Researcher: A phenylalanine on a strand marks the site on our target, a bacterial GAF domain-containing protein.

The target reads: MELNAIAAHHAAITQKLNQIATDSGLHSLLVMQSMPNEMVVFAANTQEIYSPGDAGPKSNQAGCHELYCERVIDTNQPLLVGDARTDAEWQGNEDLVKFDLGTYYGVPIHCQGQAVGTVCALNRSPVDFHQGRPSVVEQIDALRAEIEALLHQESAR

The starting minibinder reads: SLEEYLKIKREILKEKLRYLAREAKKYKPKDVAETIEFFLALIDIAAEDAREQGREKGIDEEEAEKAAFEKNNKRAEELIEMFEEAVAKQ

The predicted pose of the binder on its target:
């Protein structure tokens, strides 16, 4: 099941991304859909880089480096990149190279035991995602759980 | 009006994507068809999202919607090219 199954909740999800971004000062808060060859933006906070429908090719495409969210999907685990500029593993990453977004936290969204997408945050400057009450980690986990509940409701119909 | 014009343009785009998705299923590049179908579902959402973000920024909602349509129309052309290249290699 894809995130378009919860399209009726798109505005509410976007508002939560905006609230997290405003409260934390982070540049990007995104919900991404995994497709076989790309990651597609389902929802984004208000900012100048990402909007619904934008996509980035996965590393299975010629000449394309691994995306942060691609790693989250493939490992089915949270990913925290403190500063990609200091990590050879992330050299050539398009978000880093094009937009200077070297700081990332993301978690997989599950539907029926499969990672179908991600909830994530990106920033140009390093941040402590565990700071605050609630922290960005906690807010992202809560939003992921809410999205998973909505997907579960749609699958039971 | 600009709003009515953009609605018509979106419906034309959506019909192109529906046709392309049906053709992709016929030739069994399933991953291409899935990608097109997901993108198709985002066309109206992206328009409403652009209007809402325009209101939040104090930007003309219809100009924001127009910019979103132009971006997504360009991406649709890229998907069409990808599909045509995949079919040609079969």
């Amino acid at each position: 099941m894809e995130l378009n199954a919860i399209a009726a909740h798109h505005a509410a999800i976007t508002q939560k991304l905006n609230q997290i971004a405003t409260d934390s000062g982070l540049h990007s808060l995104l919900v991404m859909q995994s497709m076989p060859n790309e990651m597609v933006v389902f929802a984004a906070n208000t900012q100048e880089i990402y909007s619904p429908g934008d996509a980035g090719p996965k590393s299975n495409q010629a000449g394309c480096h691994e995306l942060y969210c691609e790693r989250v999907i493939d490992t089915n685990q949270p990913l925290l990149v403190g500063d990609a500029r200091t990590d050879a593993e992330w050299q050539g990453n398009e978000d880093l190279v094009k937009f200077d977004l070297g700081t990332y936290y993301g978690v997989p969204i599950h539907c029926q035991g499969q990672a179908v997408g991600t909830v994530c945050a990106l920033n140009r400057s390093p941040v402590d995602f565990h700071q605050g009450r609630p922290s960005v980690v906690e807010q992202i986990d809560a939003l992921r759980a809410e999205i998973e509940a909505l997907l579960h409701q749609e699958s039971a119909r | 009006s600009l709003e009515e014009y953009l609605k018509i343009k979106r419906e034309i785009l959506k019909e192109k994507l529906r046709y392309l998705a049906r053709e992709a299923k016929k030739y069994k590049p399933k991953d291409v068809a899935e990608t097109i179908e997901f993108f198709l579902a985002l066309i109206d959402i992206a328009a409403e999202d652009a209007r809402e973000q325009g209101r939040e920024k104090g930007i003309d909602e219809e100009e924001a919607e127009k910019a979103a349509f132009e971006k997504n129309n360009k991406r649709a052309e890229e998907l069409i090219e990808m599909f045509e290249e995949a079919v040609a290699k079969q």

Modeller: All structures and changes in binding here are computed, not measured. Each round alters the incumbent, the best binder so far.

Researcher: In E23K/N72Q, binder E23 has no steady target contact, and N72 grazes target P52 and G53. Is the pair predicted to be harmful or helpful?

Modeller: Very harmful. No reliable pose emerges, and such faint original contacts don't explain why.

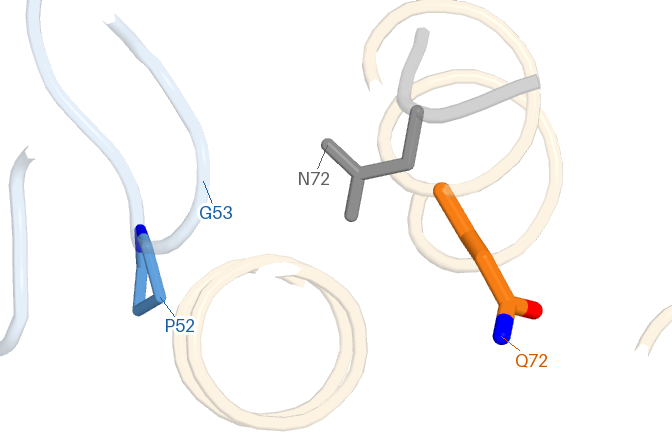
N72Q, overlaid on the earlier pose near P52 and G53, with the old side chain gray, the new orange and target residues blue. Dashes in these pictures mark polar contacts in a single prediction; the text goes by what most predictions agree on, which may be fewer bonds.

Researcher: Binder Q53 rests on target T46, and R75 forms a salt bridge with target E38. Would Q53E/R75K be expected to raise or lower binding?

Modeller: Lower it sharply, with no dependable pose. Lysine keeps the charge but may lack arginine's reach, though Q53E could equally be responsible.

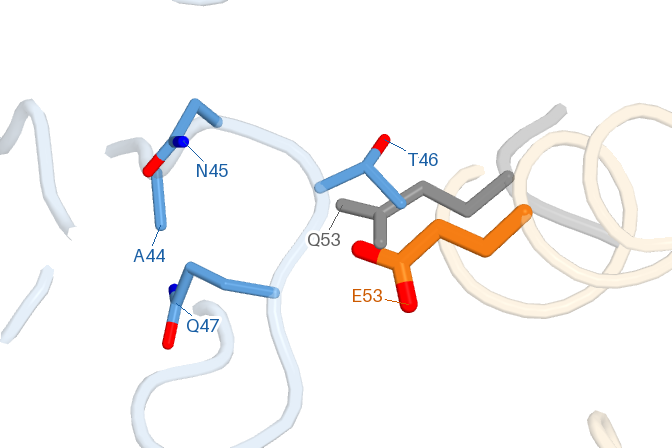
Q53E beside target A44, N45, T46 and Q47.

Researcher: Binder F38 nestles among target E2, L3, N4, Q33, M35, V40 and F42, while D49 meets target H10 and P52. After F38L/D49Q, is modelled binding more or less avid?

Modeller: Less avid, it seems. L38 keeps only N4, Q33 and V40, and Q49 only P52. Leucine probably underfills the ring's space, but both replacements shed contacts.

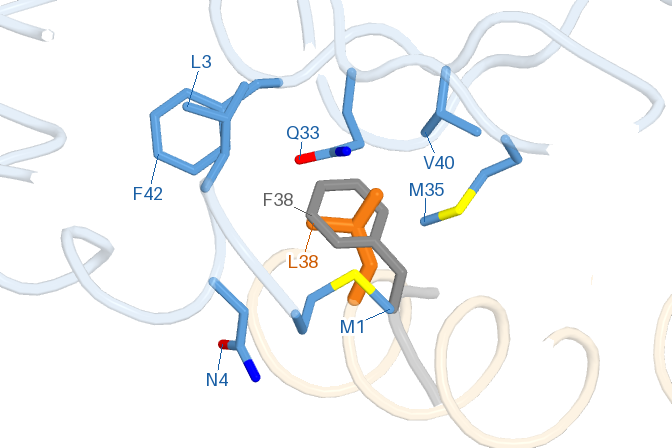
F38L among target L3, N4, Q33, M35, V40 and F42.

Researcher: E34D/F38L replaces that ring along with binder E34, which brushes target E2, M35 and P36. Say whether it hurts or helps predicted binding.

Modeller: It hurts. L38 reaches just Q33 and V40, and D34 lies near the target's like-charged E2. Lost packing and repulsion may both contribute.

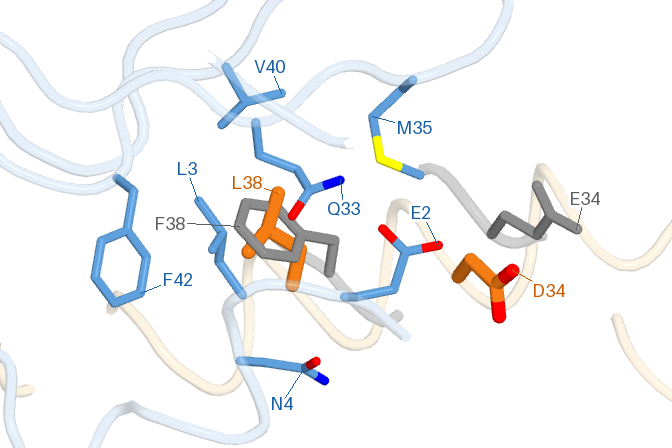
E34D/F38L near target E2, Q33, M35 and V40.

Researcher: R75F changes only the binder arginine paired with target E38. True or false: it is predicted to bind less tightly than the incumbent.

Modeller: True, far less tightly. F75 lies against target A55, and binder T35 gains a hydrogen bond to E38. Apparently neither makes up for the salt bridge, which an uncharged ring cannot form.

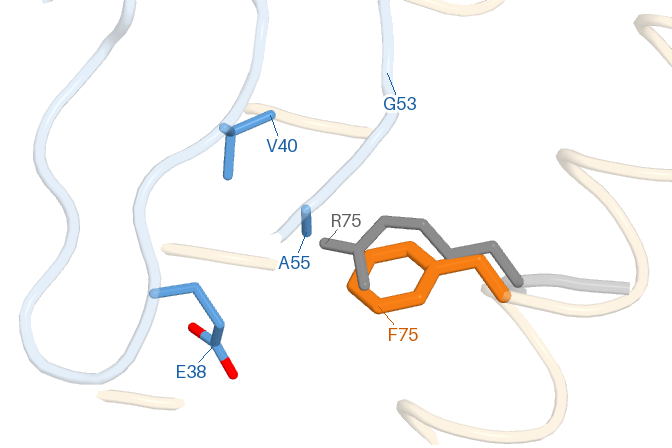
R75F near target E38 and A55.

Researcher: F38W/R75V changes the binder's nestled ring and its bridge to target E38. Harmful or helpful to the modelled complex?

Modeller: Severely harmful, leaving no trustworthy pose. Valine cannot pair with E38, which might suffice, so tryptophan's own effect is unknown.

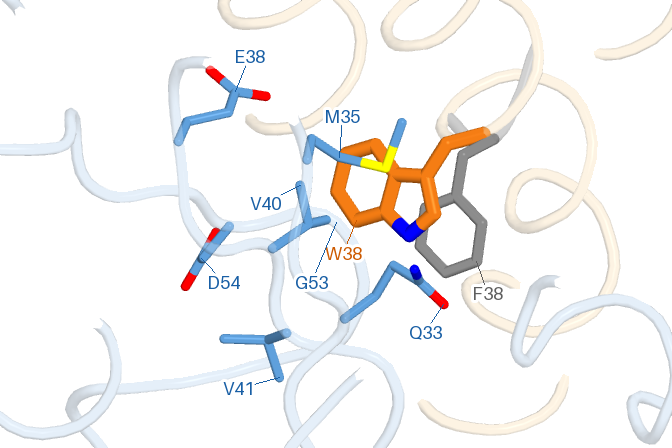
F38W, overlaid on the earlier pose near target Q33, M35 and V40.

Researcher: In E37F/F38L, binder E37 skims target N4, and F38 spans the target's first helix and neighbouring strands. Should we expect higher or lower binding?

Modeller: Lower, most likely. F37 still only skims N4, while L38 keeps N4, Q33 and V40. Every variant carrying F38L has lost ground, which implicates the smaller side chain, though it never appears alone.

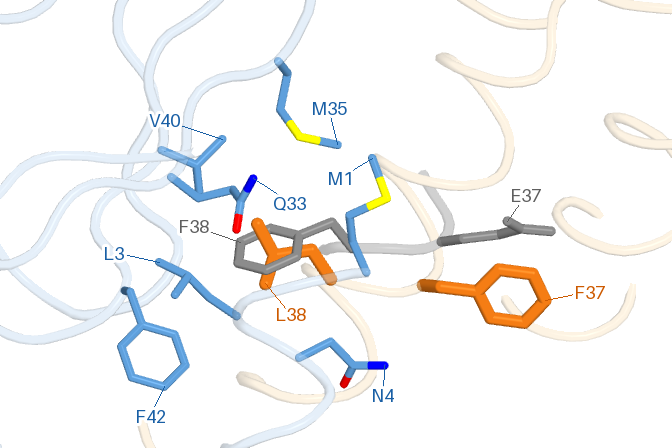
E37F/F38L near target N4, Q33, M35 and V40.

Researcher: Binder L42 leans on the target's strand phenylalanine, F42, and R75 bridges to target E38. After L42V/R75L, is predicted binding more or less avid?

Modeller: Much less, and the pose is unresolved. Losing the charge again is a plausible cause, and the shorter valine might also fall short of F42.

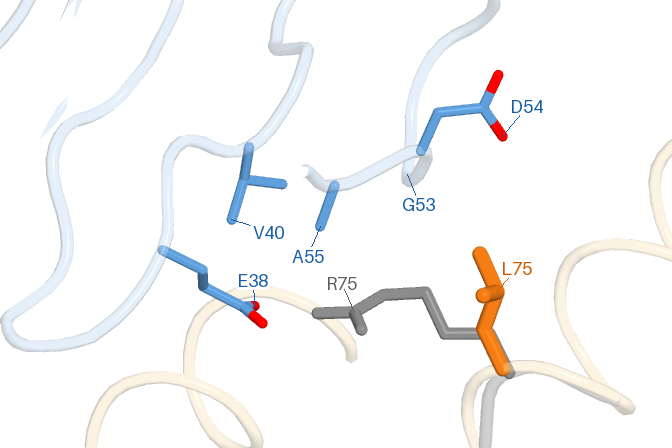
R75L, overlaid on the earlier pose near target E38, V40 and A55.

Researcher: Does R75Y, at that same salt bridge to target E38, hurt or help in the prediction?

Modeller: It hurts badly. Y75 settles on target A55, and binder K71 loses its hydrogen bond to the target's P52 backbone and its packing on D54. A hydroxyl seems no substitute for a positive charge.

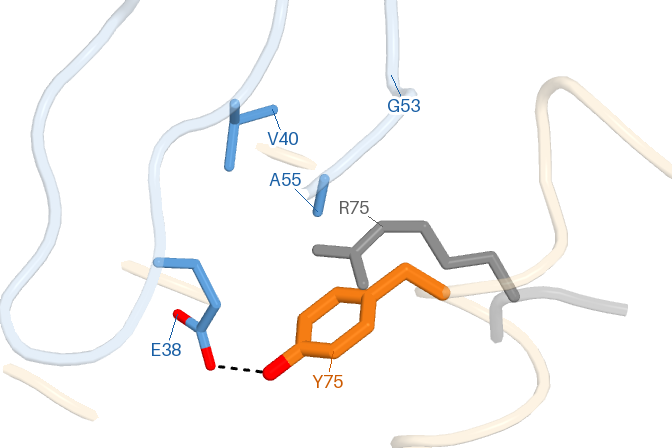
R75Y near target E38 and A55.

Researcher: Binder K71 hydrogen-bonds to target S51 and the P52 backbone, and both packs and forms a salt bridge with D54. True or false: K71R is expected to bind less tightly.

Modeller: False; it is predicted to bind more tightly and becomes the incumbent. R71 keeps the salt bridge but not the other contacts. Its broad guanidinium group may suit the carboxylate better, though the contacts alone don't explain the gain.

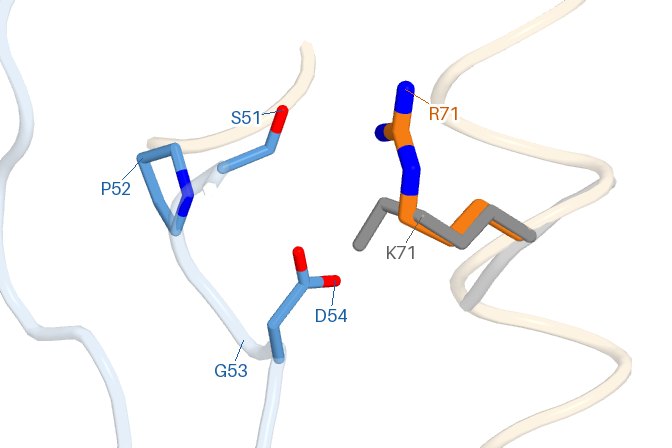
K71R beside target S51, P52, G53 and D54.

Researcher: Binder A46 lies at the fringe of target P52. Is A46S computed to be harmful or helpful?

Modeller: Neither; roughly neutral, so alanine stays. Serine is just as marginal there, and its hydroxyl apparently finds no target partner.

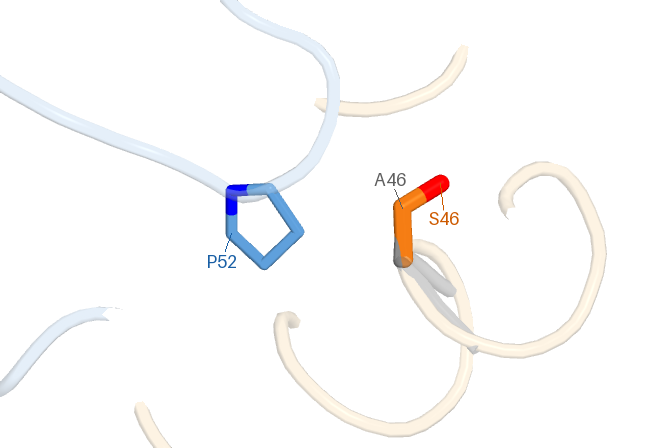
A46S near target P52.

Researcher: In the incumbent, binder Q53 packs against target T46 and hydrogen-bonds to it and to the A44 and T46 backbone. Would Q53R be expected to raise or lower binding?

Modeller: Lower it. R53 still rests on T46 and bonds to the A44 and N45 backbone, but loses the hydrogen bonds to T46. Glutamine's amide both donates and accepts, which may suit this loop better than arginine, a donor only.

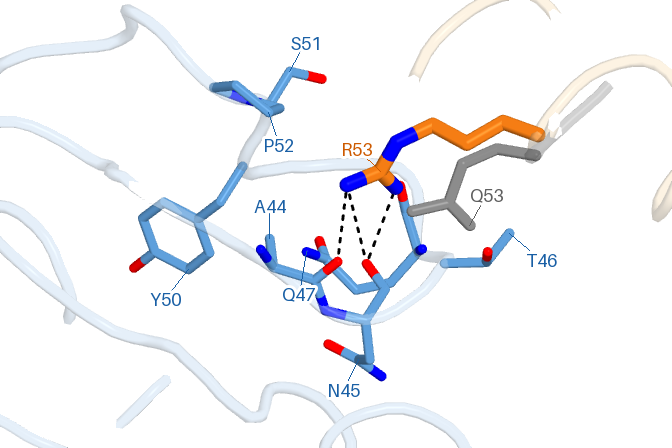
Q53R beside target A44, N45 and T46.

Researcher: Binder T35 sits against target E38. After T35I, is modelled binding more or less avid?

Modeller: Far less avid, although I35 touches both E38 and target M35. A larger, greasy side chain may crowd the glutamate or deprive it of polar surroundings.

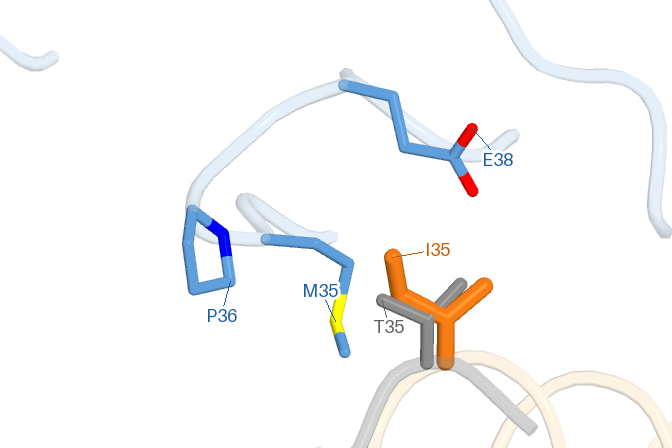
T35I near target M35, P36 and E38.

Researcher: A67V/I80V changes residues on the binder's third helix, neither in steady contact with the target. Say whether it hurts or helps predicted binding.

Modeller: It helps, and both replacements join K71R in the incumbent. The valines make no steady target contact either. Altered packing within the binder is one guess, and neither can be credited alone.

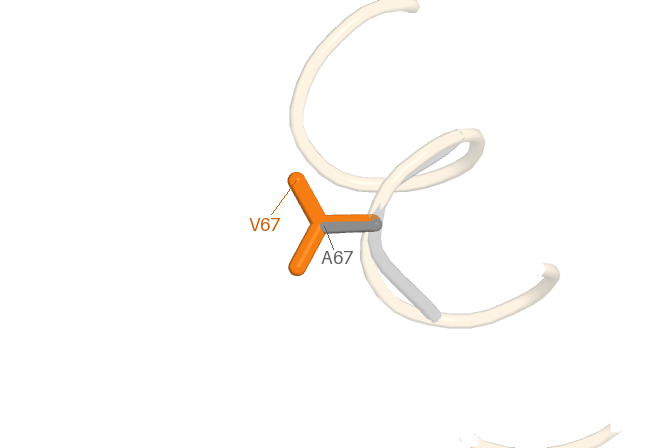
A67V, with no target residue close enough to draw.

Researcher: L42M changes the binder leucine lying on target F42. True or false: it is predicted to bind less tightly.

Modeller: False; predicted binding is roughly equal, so leucine stays. M42 keeps F42 and adds target P52, but hydrogen bonds disappear between the binder's F38 backbone and target N4, and between binder R71 and the target's I49 backbone. The gains and losses may cancel.

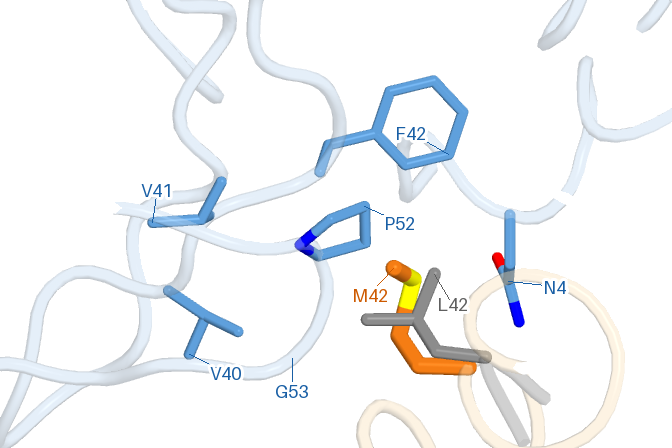
L42M near target V40, F42 and P52.

Researcher: Which design comes out best?

Modeller: The one carrying A67V/K71R/I80V, predicted to bind far better than the start, with a confidently modelled interface.

Its sequence is: SLEEYLKIKREILKEKLRYLAREAKKYKPKDVAETIEFFLALIDIAAEDAREQGREKGIDEEEAEKVAFERNNKRAEELVEMFEEAVAKQ

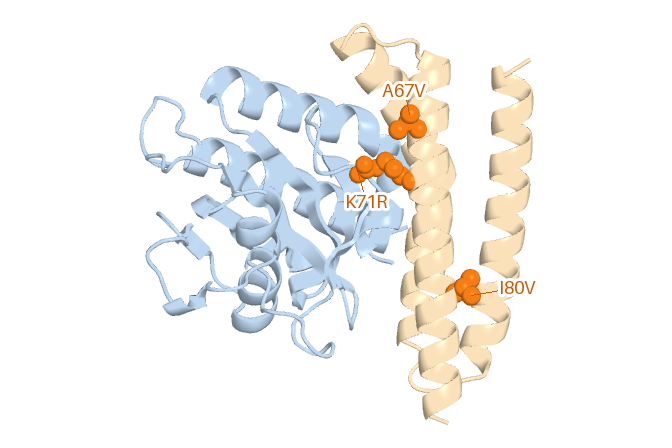
The final complex, with the target pale blue, the binder pale orange and the changed side chains as orange spheres.

Researcher: What does this target want from a binder?

Modeller: The predictions favor a packed second helix flanked by positive charges on the third. Binder position 38 appears to want phenylalanine against target L3, N4, Q33, M35 and V40, and position 42 takes leucine or methionine against target F42. Arginines are preferred at 71 and 75, pairing with target D54 and E38. Glutamine at 53 suits the backbone around target T46, and the small, polar threonine at 35 suits E38. The predictions argue against uncharged residues at 75, isoleucine at 35, arginine at 53 and, probably, shrinking 38 to leucine.